# An antibody Fv against a head-tail adaptor protein

We began with an antibody Fv of 226 residues, modelled against a head-tail adaptor protein from Pseudomonadota.

The target: MSYTAQELNTKITLSRYTYEVDEIGQPIVTYVPYAEAFAKFEPLIGREFFASAQTTSEAQAKVTMRWRRDLDATDRLTARGQHWDIVSIQNIKNRNRELLIYVKRNPIADG

The starting design: VH: QVQLVQSGAEVKKPGASVKVSCKAFGYIFTYFIIHWVRQAPGQGLEWVGWIKPNNGIANYAQKFQGRVTMTRDTSISTAYMELSRLRSDDTAVYYCARQNPNTRALDIWGQGTMVTVSS VL: DIQMTQSPSSVSASVGDRVTIACRASESVGYLLNWYQQRPGKAPQLLIYAASNLQSGVPSRFSGSGSGTDFTLTINSLQPEDFATYYCQQNLNSIFTFGGGTKLEIK

In silico complex, binder last:
């Protein structure tokens, strides 16, 4: 475990991206909440994120939480009053106990 | 109607780079993740990575990290994959494919782009 | 990475036969397992998603089953157009891994 119970102090909401077509053929895209969890939320500052992931040069925060099978890269994470896009999901295969999620703010979703 | 159309075949020398394009038709390009998958002659499918067209976030298979770059141009509904420092074992057909967010599967595939790396 | 093992690597069968193809994951992927058909010289096409759901337009003679680590694709009443290579693929946490493929040859 890369965290303690006290470090899981940030409430996050996981929302599923859905794509549907309405009655007149227009696309409808929504994010539907499907889970809440507590996580360790760590804002990234330059030097630290270069050491941990190949695509994290675009990541702005690292989220550590209990392992979940249902998390997908298309999901949206809401934390600290902001919406975050998933940059990478790392399943720490050592017992399937925790997920490491690198995220980036989604400026379009904030509008 | 819904389709992905890829750029034509490429022949490259070892050490060069190649950039393959994938243009989307018949759907809203920014709503669907684009994956890249390659297939060496007579071999199986190998995942290269994905890109989110709405914001440009990309994720690469570990094998390709440091050599692959995925980008897109939303104004022309086109995704790109660039592979650098080519080796002979990079000879393959490179496919782009769209991920359906409801099923999470690759429901639409491009026709493939043959990249040949030879001396 | 999760390793995906398909068996057999090839199979010969006659039109009208029932064919079963197996796929095993090195660790549980739940139901996050897809099947693709690739005809010679063509791009792959989605056949089954989430272990058992037929993609739109796929004939009902195709079916998928399994969960966790063991999955099967079944073709009932094999047709000449089913001559192809079949790939399973897992997408747990959006990291994709394909099986090695099963080539189906019609006698």
């Amino acid at each position: 475990m890369s965290y303690t119970a006290q470090e899981l102090n940030t409430k996050i909401t996981l929302s599923r991206y859905t794509y549907e077509v309405d009655e007149i053929g227009q696309p409808i895209v929504t994010y539907v909440p499907y889970a809440e969890a507590f996580a360790k939320f760590e804002p990234l500052i330059g030097r630290e994120f270069f050491a941990s992931a190949q695509t994290t040069s675009e990541a702005q925060a690292k989220v550590t939480m209990r392992w979940r099978r249902d998390l997908d890269a298309t999901d949206r994470l809401t934390a600290r009053g902001q919406h975050w896009d998933i940059v990478s999901i790392q399943n720490i295969k050592n017992r399937n106990r925790e997920l490491l999620i690198y995220v980036k703010r989604n400026p379009i979703a904030d509008g | 109607q819904v389709q992905l159309v890829q750029s034509g075949a490429e022949v490259k020398k070892p050490g060069a780079s190649v950039k393959v394009s994938c243009k989307a038709f018949g759907y809203i390009f920014t709503y669907f993740i684009i994956h890249w998958v390659r297939q060496a002659p007579g071999q199986g499918l190998e995942w290269v990575g994905w890109i989110k067209p709405n914001n440009g976030i990309a994720n690469y298979a570990q094998k390709f990290q440091g050599r692959v770059t995925m980008t897109r141009d939303t104004s022309i509904s086109t995704a790109y994959m660039e592979l650098s420092r080519l080796r002979s074992d990079d000879t393959a057909v490179y496919y782009c494919a769209r991920q359906n967010p409801n099923t999470r599967a690759l429901d639409i595939w491009g026709q493939g782009t043959m990249v040949t790396v030879s001396s | 990475d999760i390793q995906m093992t398909q068996s057999p690597s090839s199979v010969s069968a006659s039109v009208g036969d029932r064919v079963t193809i197996a796929c095993r994951a090195s660790e549980s992927v739940g139901y996050l397992l897809n099947w693709y058909q690739q005809r010679p010289g063509k791009a792959p096409q989605l056949l089954i998603y989430a272990a058992s759901n037929l993609q739109s337009g796929v004939p009902s003679r195709f079916s998928g089953s399994g969960s966790g680590t063991d999955f099967t694709l079944t073709i009932n009443s094999l047709q000449p157009e089913d001559f192809a290579t079949y790939y399973c693929q897992q997408n747990l946490n959006s990291i994709f891994t394909f099986g090695g493929g099963t080539k189906l040859e019609i006698k």

Every structure and binding outcome here was predicted by computer, and none was measured in an experiment. Antibody residues carry H: or L: for the heavy or light chain, and target residues have no prefix. Numbering is sequential along each chain.

How did the antibody sit? CDR-H1 lay over target Y17, Y19, P27 and V29, while CDR-H2 met A73 and the strand around V87. CDR-H3 reached from Y19 to D72, where H:R104 formed a salt bridge. The light chain covered the loop from R69 to A73.

In each step, one replacement was made in the best design so far, the parent, and judged against it.

## The heavy-chain loops and the base of CDR-L3

Step 1, H:F32I in CDR-H1, gave a poorer predicted binder. The phenylalanine had rested against target Y19, and with isoleucine the complex could not be placed reliably. A branched aliphatic group may have been a poor substitute for a flat ring beside that tyrosine.

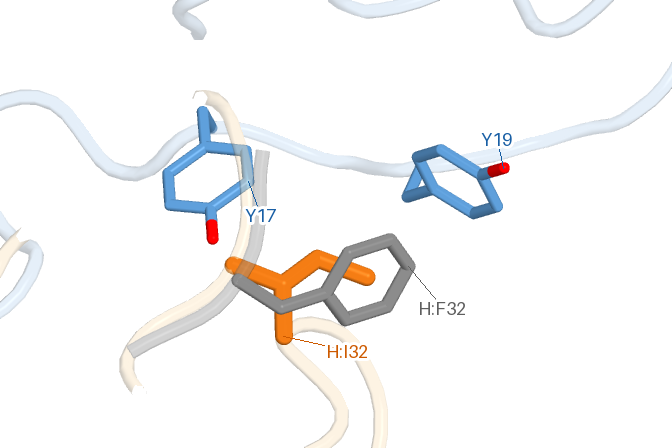
H:F32I beside Y17 and Y19, with the old side chain in gray, the new one in orange and target residues in blue. These views use one predicted model apiece and draw its polar contacts as dashes; some don't hold up in repeat predictions, and the text doesn't count them.

Step 2 put L:F96R into CDR-L3 and was expected to hurt badly. The phenylalanine had no consistent contact with the target, and the variant had no dependable pose, so contacts offered no explanation. Perhaps the charge disturbed the antibody's own packing.

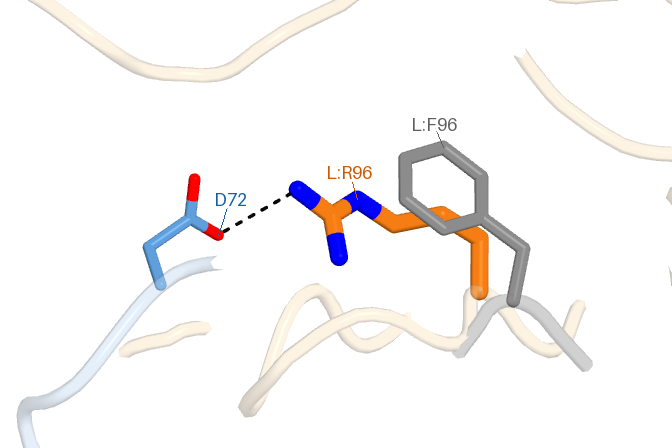
L:F96R, shown with target D72.

With H:K52R in CDR-H2, step 3 produced a far poorer predicted binder. Lysine had donated hydrogen bonds to the backbone of A73 and I86, whereas arginine left the binding mode uncertain. The charge was unchanged, suggesting that the size and geometry of the charged group mattered.

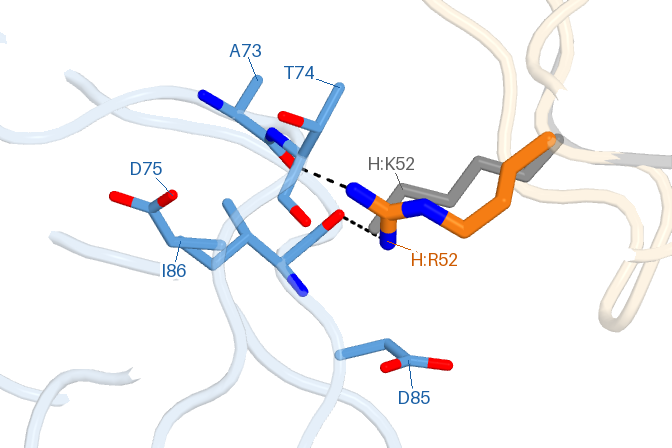
H:K52R among target A73, T74, D75, D85 and I86.

Step 4, H:N100H in CDR-H3, was expected to help and became the parent. Asparagine had made no lasting target contact, and histidine only grazed Y19. Nearby, the H:I28 backbone gained a hydrogen bond to Y19, H:Y31 traded packing on P27 for Y17, and H:N102 met T18. The benefit may have come through this resettling of the loops.

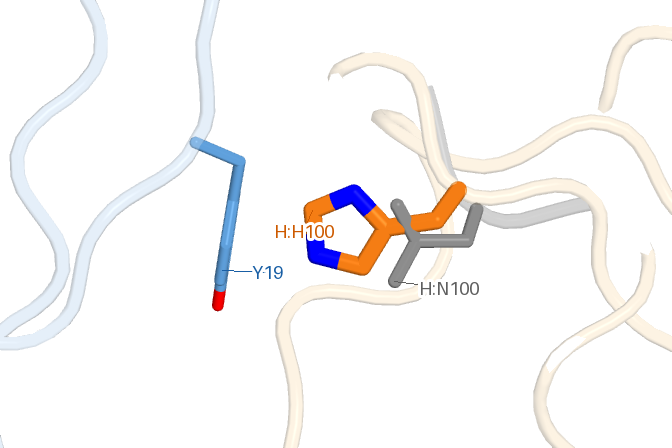
H:N100H next to target Y19.

In step 5, H:K52I sharply weakened predicted binding. The lysine had bonded to the backbone of A73 and I86 and leaned on A73, while the variant had no trustworthy placement. Isoleucine's side chain cannot donate hydrogen bonds. Together with arginine's result, this suggested a site suited to a slender chain ending in an amine.

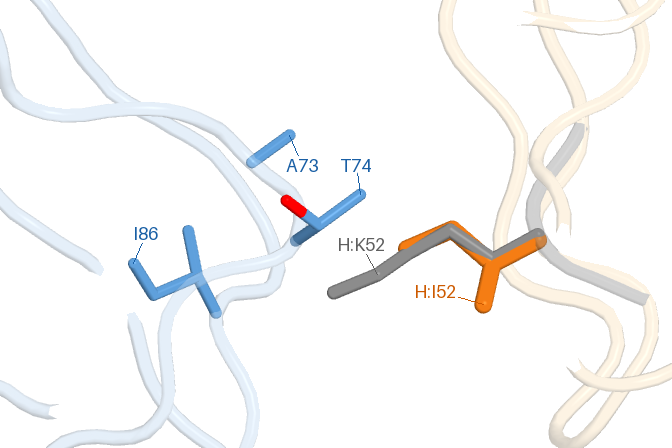
H:K52I laid onto the parent's pose, with target A73, T74 and I86.

Step 6 made H:I57V in CDR-H2, a much poorer predicted binder. Isoleucine had touched target S57 and V87, and valine yielded no convincing complex. Those contacts did not explain so large an effect from removing one carbon.

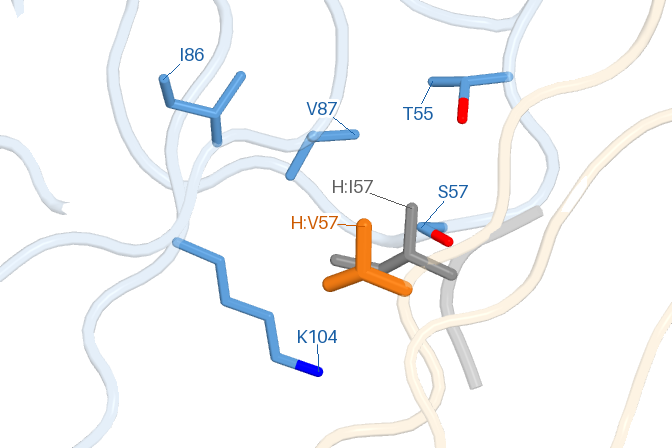
H:I57V near target T55, S57, I86, V87 and K104.

## Around target R69 and Y19

Step 7, L:L32D in CDR-L1, left predicted binding about the same, so the parent stayed. Leucine had lain against R69. You might expect aspartate to pair with that arginine, but it made only glancing contact. The H:I28 bond to Y19 and some heavy-chain packing also disappeared, without evident cost.

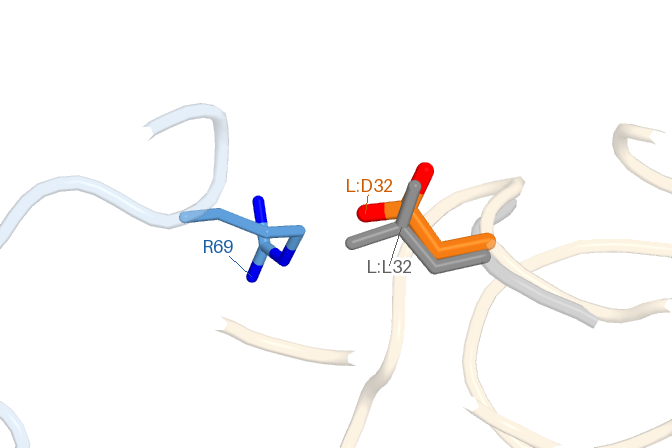
L:L32D beside target R69.

For step 8, the replacement was H:N102I in CDR-H3, and it was expected to hurt greatly. Asparagine had rested on T18 and hydrogen-bonded to E20 and the Y19 backbone. No reliable pose emerged with isoleucine, plausibly because a hydrocarbon side chain could not supply those bonds.

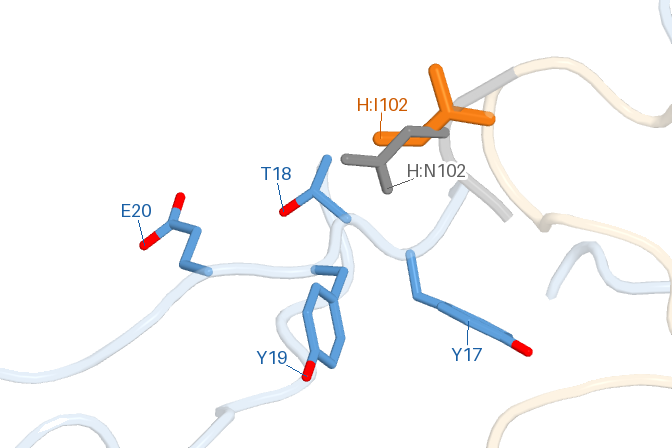
H:N102I alongside target Y17, T18, Y19 and E20.

H:F32Y, in step 9, made a far poorer predicted binder. Phenylalanine's contact with Y19 gave way to an uncertain pose, although only a hydroxyl had been added. Since isoleucine had also fared worse, the position seemed to prefer a plain phenyl ring.

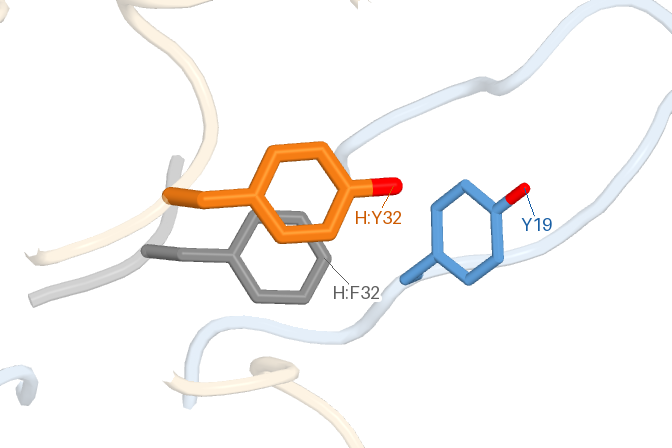
H:F32Y next to target Y19.

Step 10 brought L:G30Q to CDR-L1, and predicted binding fell steeply. Glycine had just brushed R69, and the glutamine variant could not be positioned with confidence. That faint contact explained little, though the loop may have needed glycine's small size or backbone freedom.

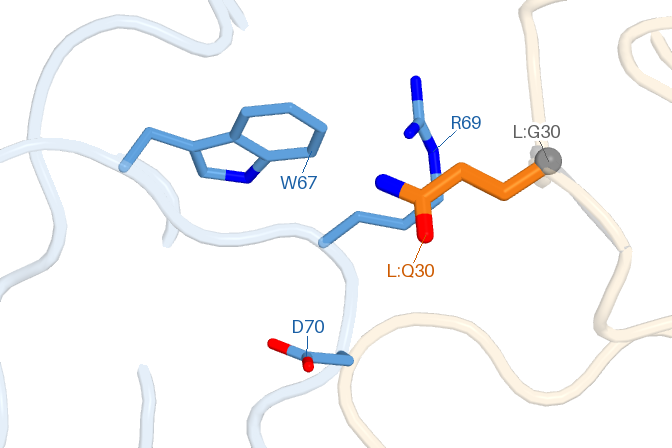
L:G30Q laid onto the parent's pose, with target W67, R69 and D70.

Step 11, L:L92V in CDR-L3, gave a better predicted binder and was carried forward with H:N100H. Both side chains sat against R69, so the contact changes lay elsewhere. H:H100 and H:N102 settled against Y19, and H:Y31 shifted its packing from Y17 back to P27. Hydrogen bonds from H:I28 to Y19 and from H:Q99 to D72 were lost. The shorter side chain may have let the Fv sit more comfortably, but these exchanges revealed no clear cause.

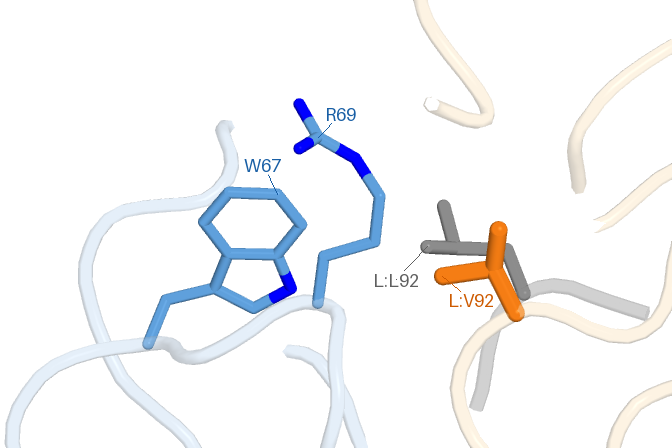
L:L92V with target W67 and R69.

## The D72 loop and the V87 strand

In step 12, L:S94K in CDR-L3 was expected to hurt severely. Serine had nestled against A73, hydrogen-bonding to its backbone and to D72. With lysine there was no credible pose. Despite the nearby acid, a long, positive side chain probably could not fit where the small hydroxyl had.

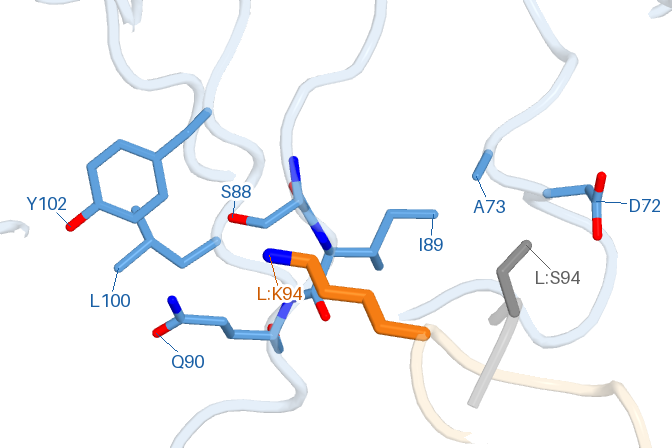
L:S94K laid onto the parent's pose, with target residues including D72, A73 and I89.

Next door, step 13 made L:N93F, with little change in predicted binding, and the parent was kept. Asparagine had touched I89 and hydrogen-bonded to W67 and the backbone of R68, R69 and L71. Phenylalanine instead lay against R69, L71, I89 and L99, while heavy-chain contacts around Y19 rearranged. Broader packing apparently made up for the lost bonds.

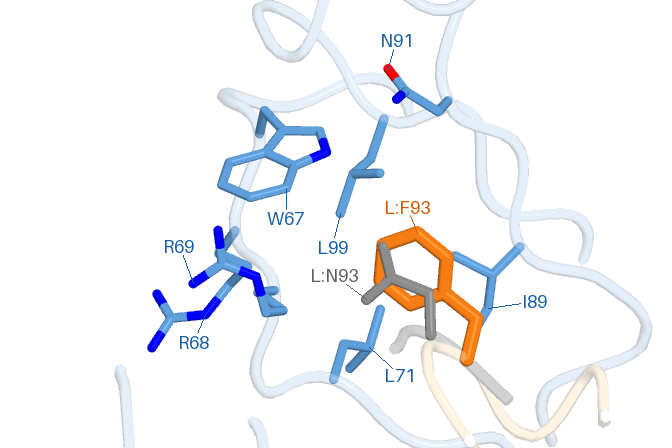
L:N93F among target residues including W67, R69, L71, I89 and L99.

Step 14, H:Q99Y in CDR-H3, was expected to help and joined H:N100H and L:L92V in the parent. Glutamine had scarcely reached D72 and T74. Tyrosine pressed against both and hydrogen-bonded to D72, so it probably filled a gap while offering the acid a partner. Elsewhere, H:N59 gained contact with S88, and H:N55 lost its bond to D85.

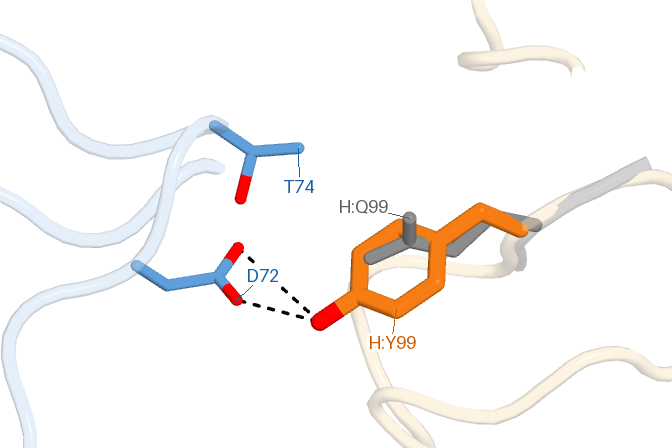
H:Q99Y beside target D72 and T74.

A poorer predicted binder came from step 15, L:S94V. Valine touched D72 and A73 but lacked serine's hydrogen bonds to them. Contacts of H:N59 with S88 and H:Y99 with T74 went too. Like the lysine result, this pointed to a preference for a small hydrogen-bonding side chain.

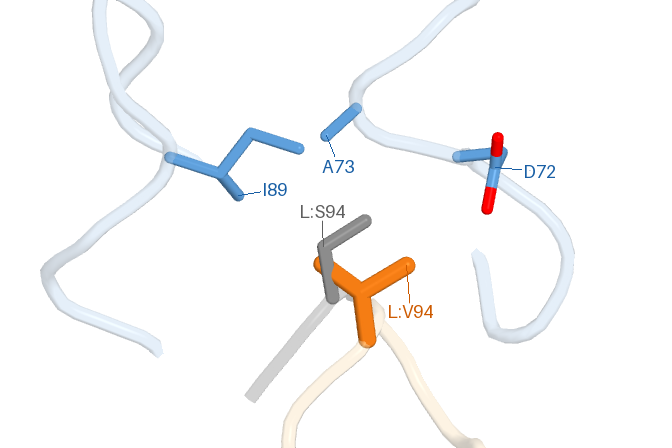
L:S94V with target D72, A73 and I89.

Step 16 applied H:I57V to the current parent, and predicted binding held about level, so isoleucine stayed. Valine kept the contact with V87 and lost the one with K104. Recall that this replacement had fared far worse in step 6. Its effect may have depended on the surrounding design, or reflected uncertainty in the predictions.

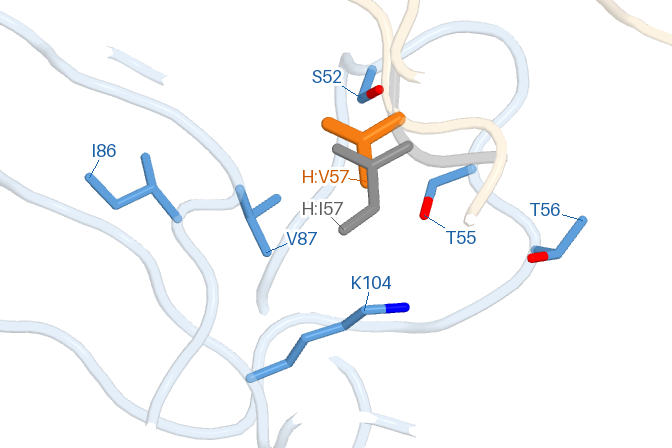
H:I57V near target residues including T56, V87 and K104.

## The interface as a whole

The best design came from step 14 and carried H:N100H, L:L92V and H:Q99Y. It was a far better predicted binder than the start, although its interface was modelled with only moderate confidence.

Its sequence: VH: QVQLVQSGAEVKKPGASVKVSCKAFGYIFTYFIIHWVRQAPGQGLEWVGWIKPNNGIANYAQKFQGRVTMTRDTSISTAYMELSRLRSDDTAVYYCARYHPNTRALDIWGQGTMVTVSS VL: DIQMTQSPSSVSASVGDRVTIACRASESVGYLLNWYQQRPGKAPQLLIYAASNLQSGVPSRFSGSGSGTDFTLTINSLQPEDFATYYCQQNVNSIFTFGGGTKLEIK

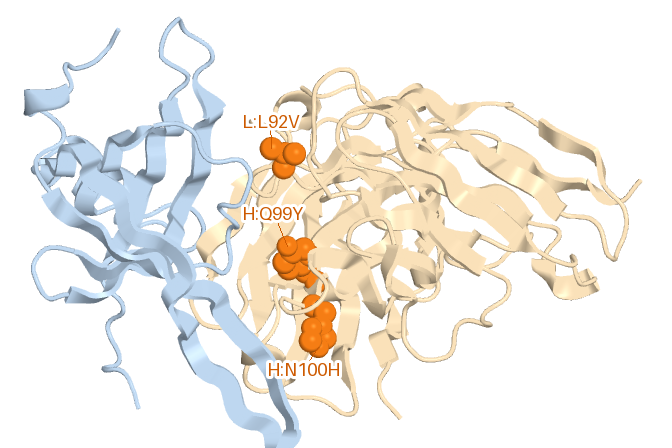
The whole final complex, with the target in pale blue, the antibody in pale orange and side chains that differ from the start as orange spheres.

So what did this target want? Around D72, A73 and T74, the predictions favored hydrogen-bonding groups with a particular reach: tyrosine at H:99, serine at L:94, and lysine at H:52 bridging to the I86 backbone. Around Y19, they favored phenylalanine at H:32, histidine at H:100 and asparagine at H:102. Beside R69, they preferred compact residues, valine at L:92 and glycine at L:30.

There was some freedom, too. L:32 accepted leucine or aspartate, and L:93 accepted either asparagine's hydrogen bonds or phenylalanine's packing. Against V87, isoleucine was the safer choice at H:57.

The predictions argued against aliphatic replacements for the hydrogen-bonding residues at H:52, H:102 and L:94, and against long, positive side chains at L:94 and L:96. They also gave reason to distrust seemingly mild exchanges, since arginine at H:52 and tyrosine at H:32 were both expected to hurt badly.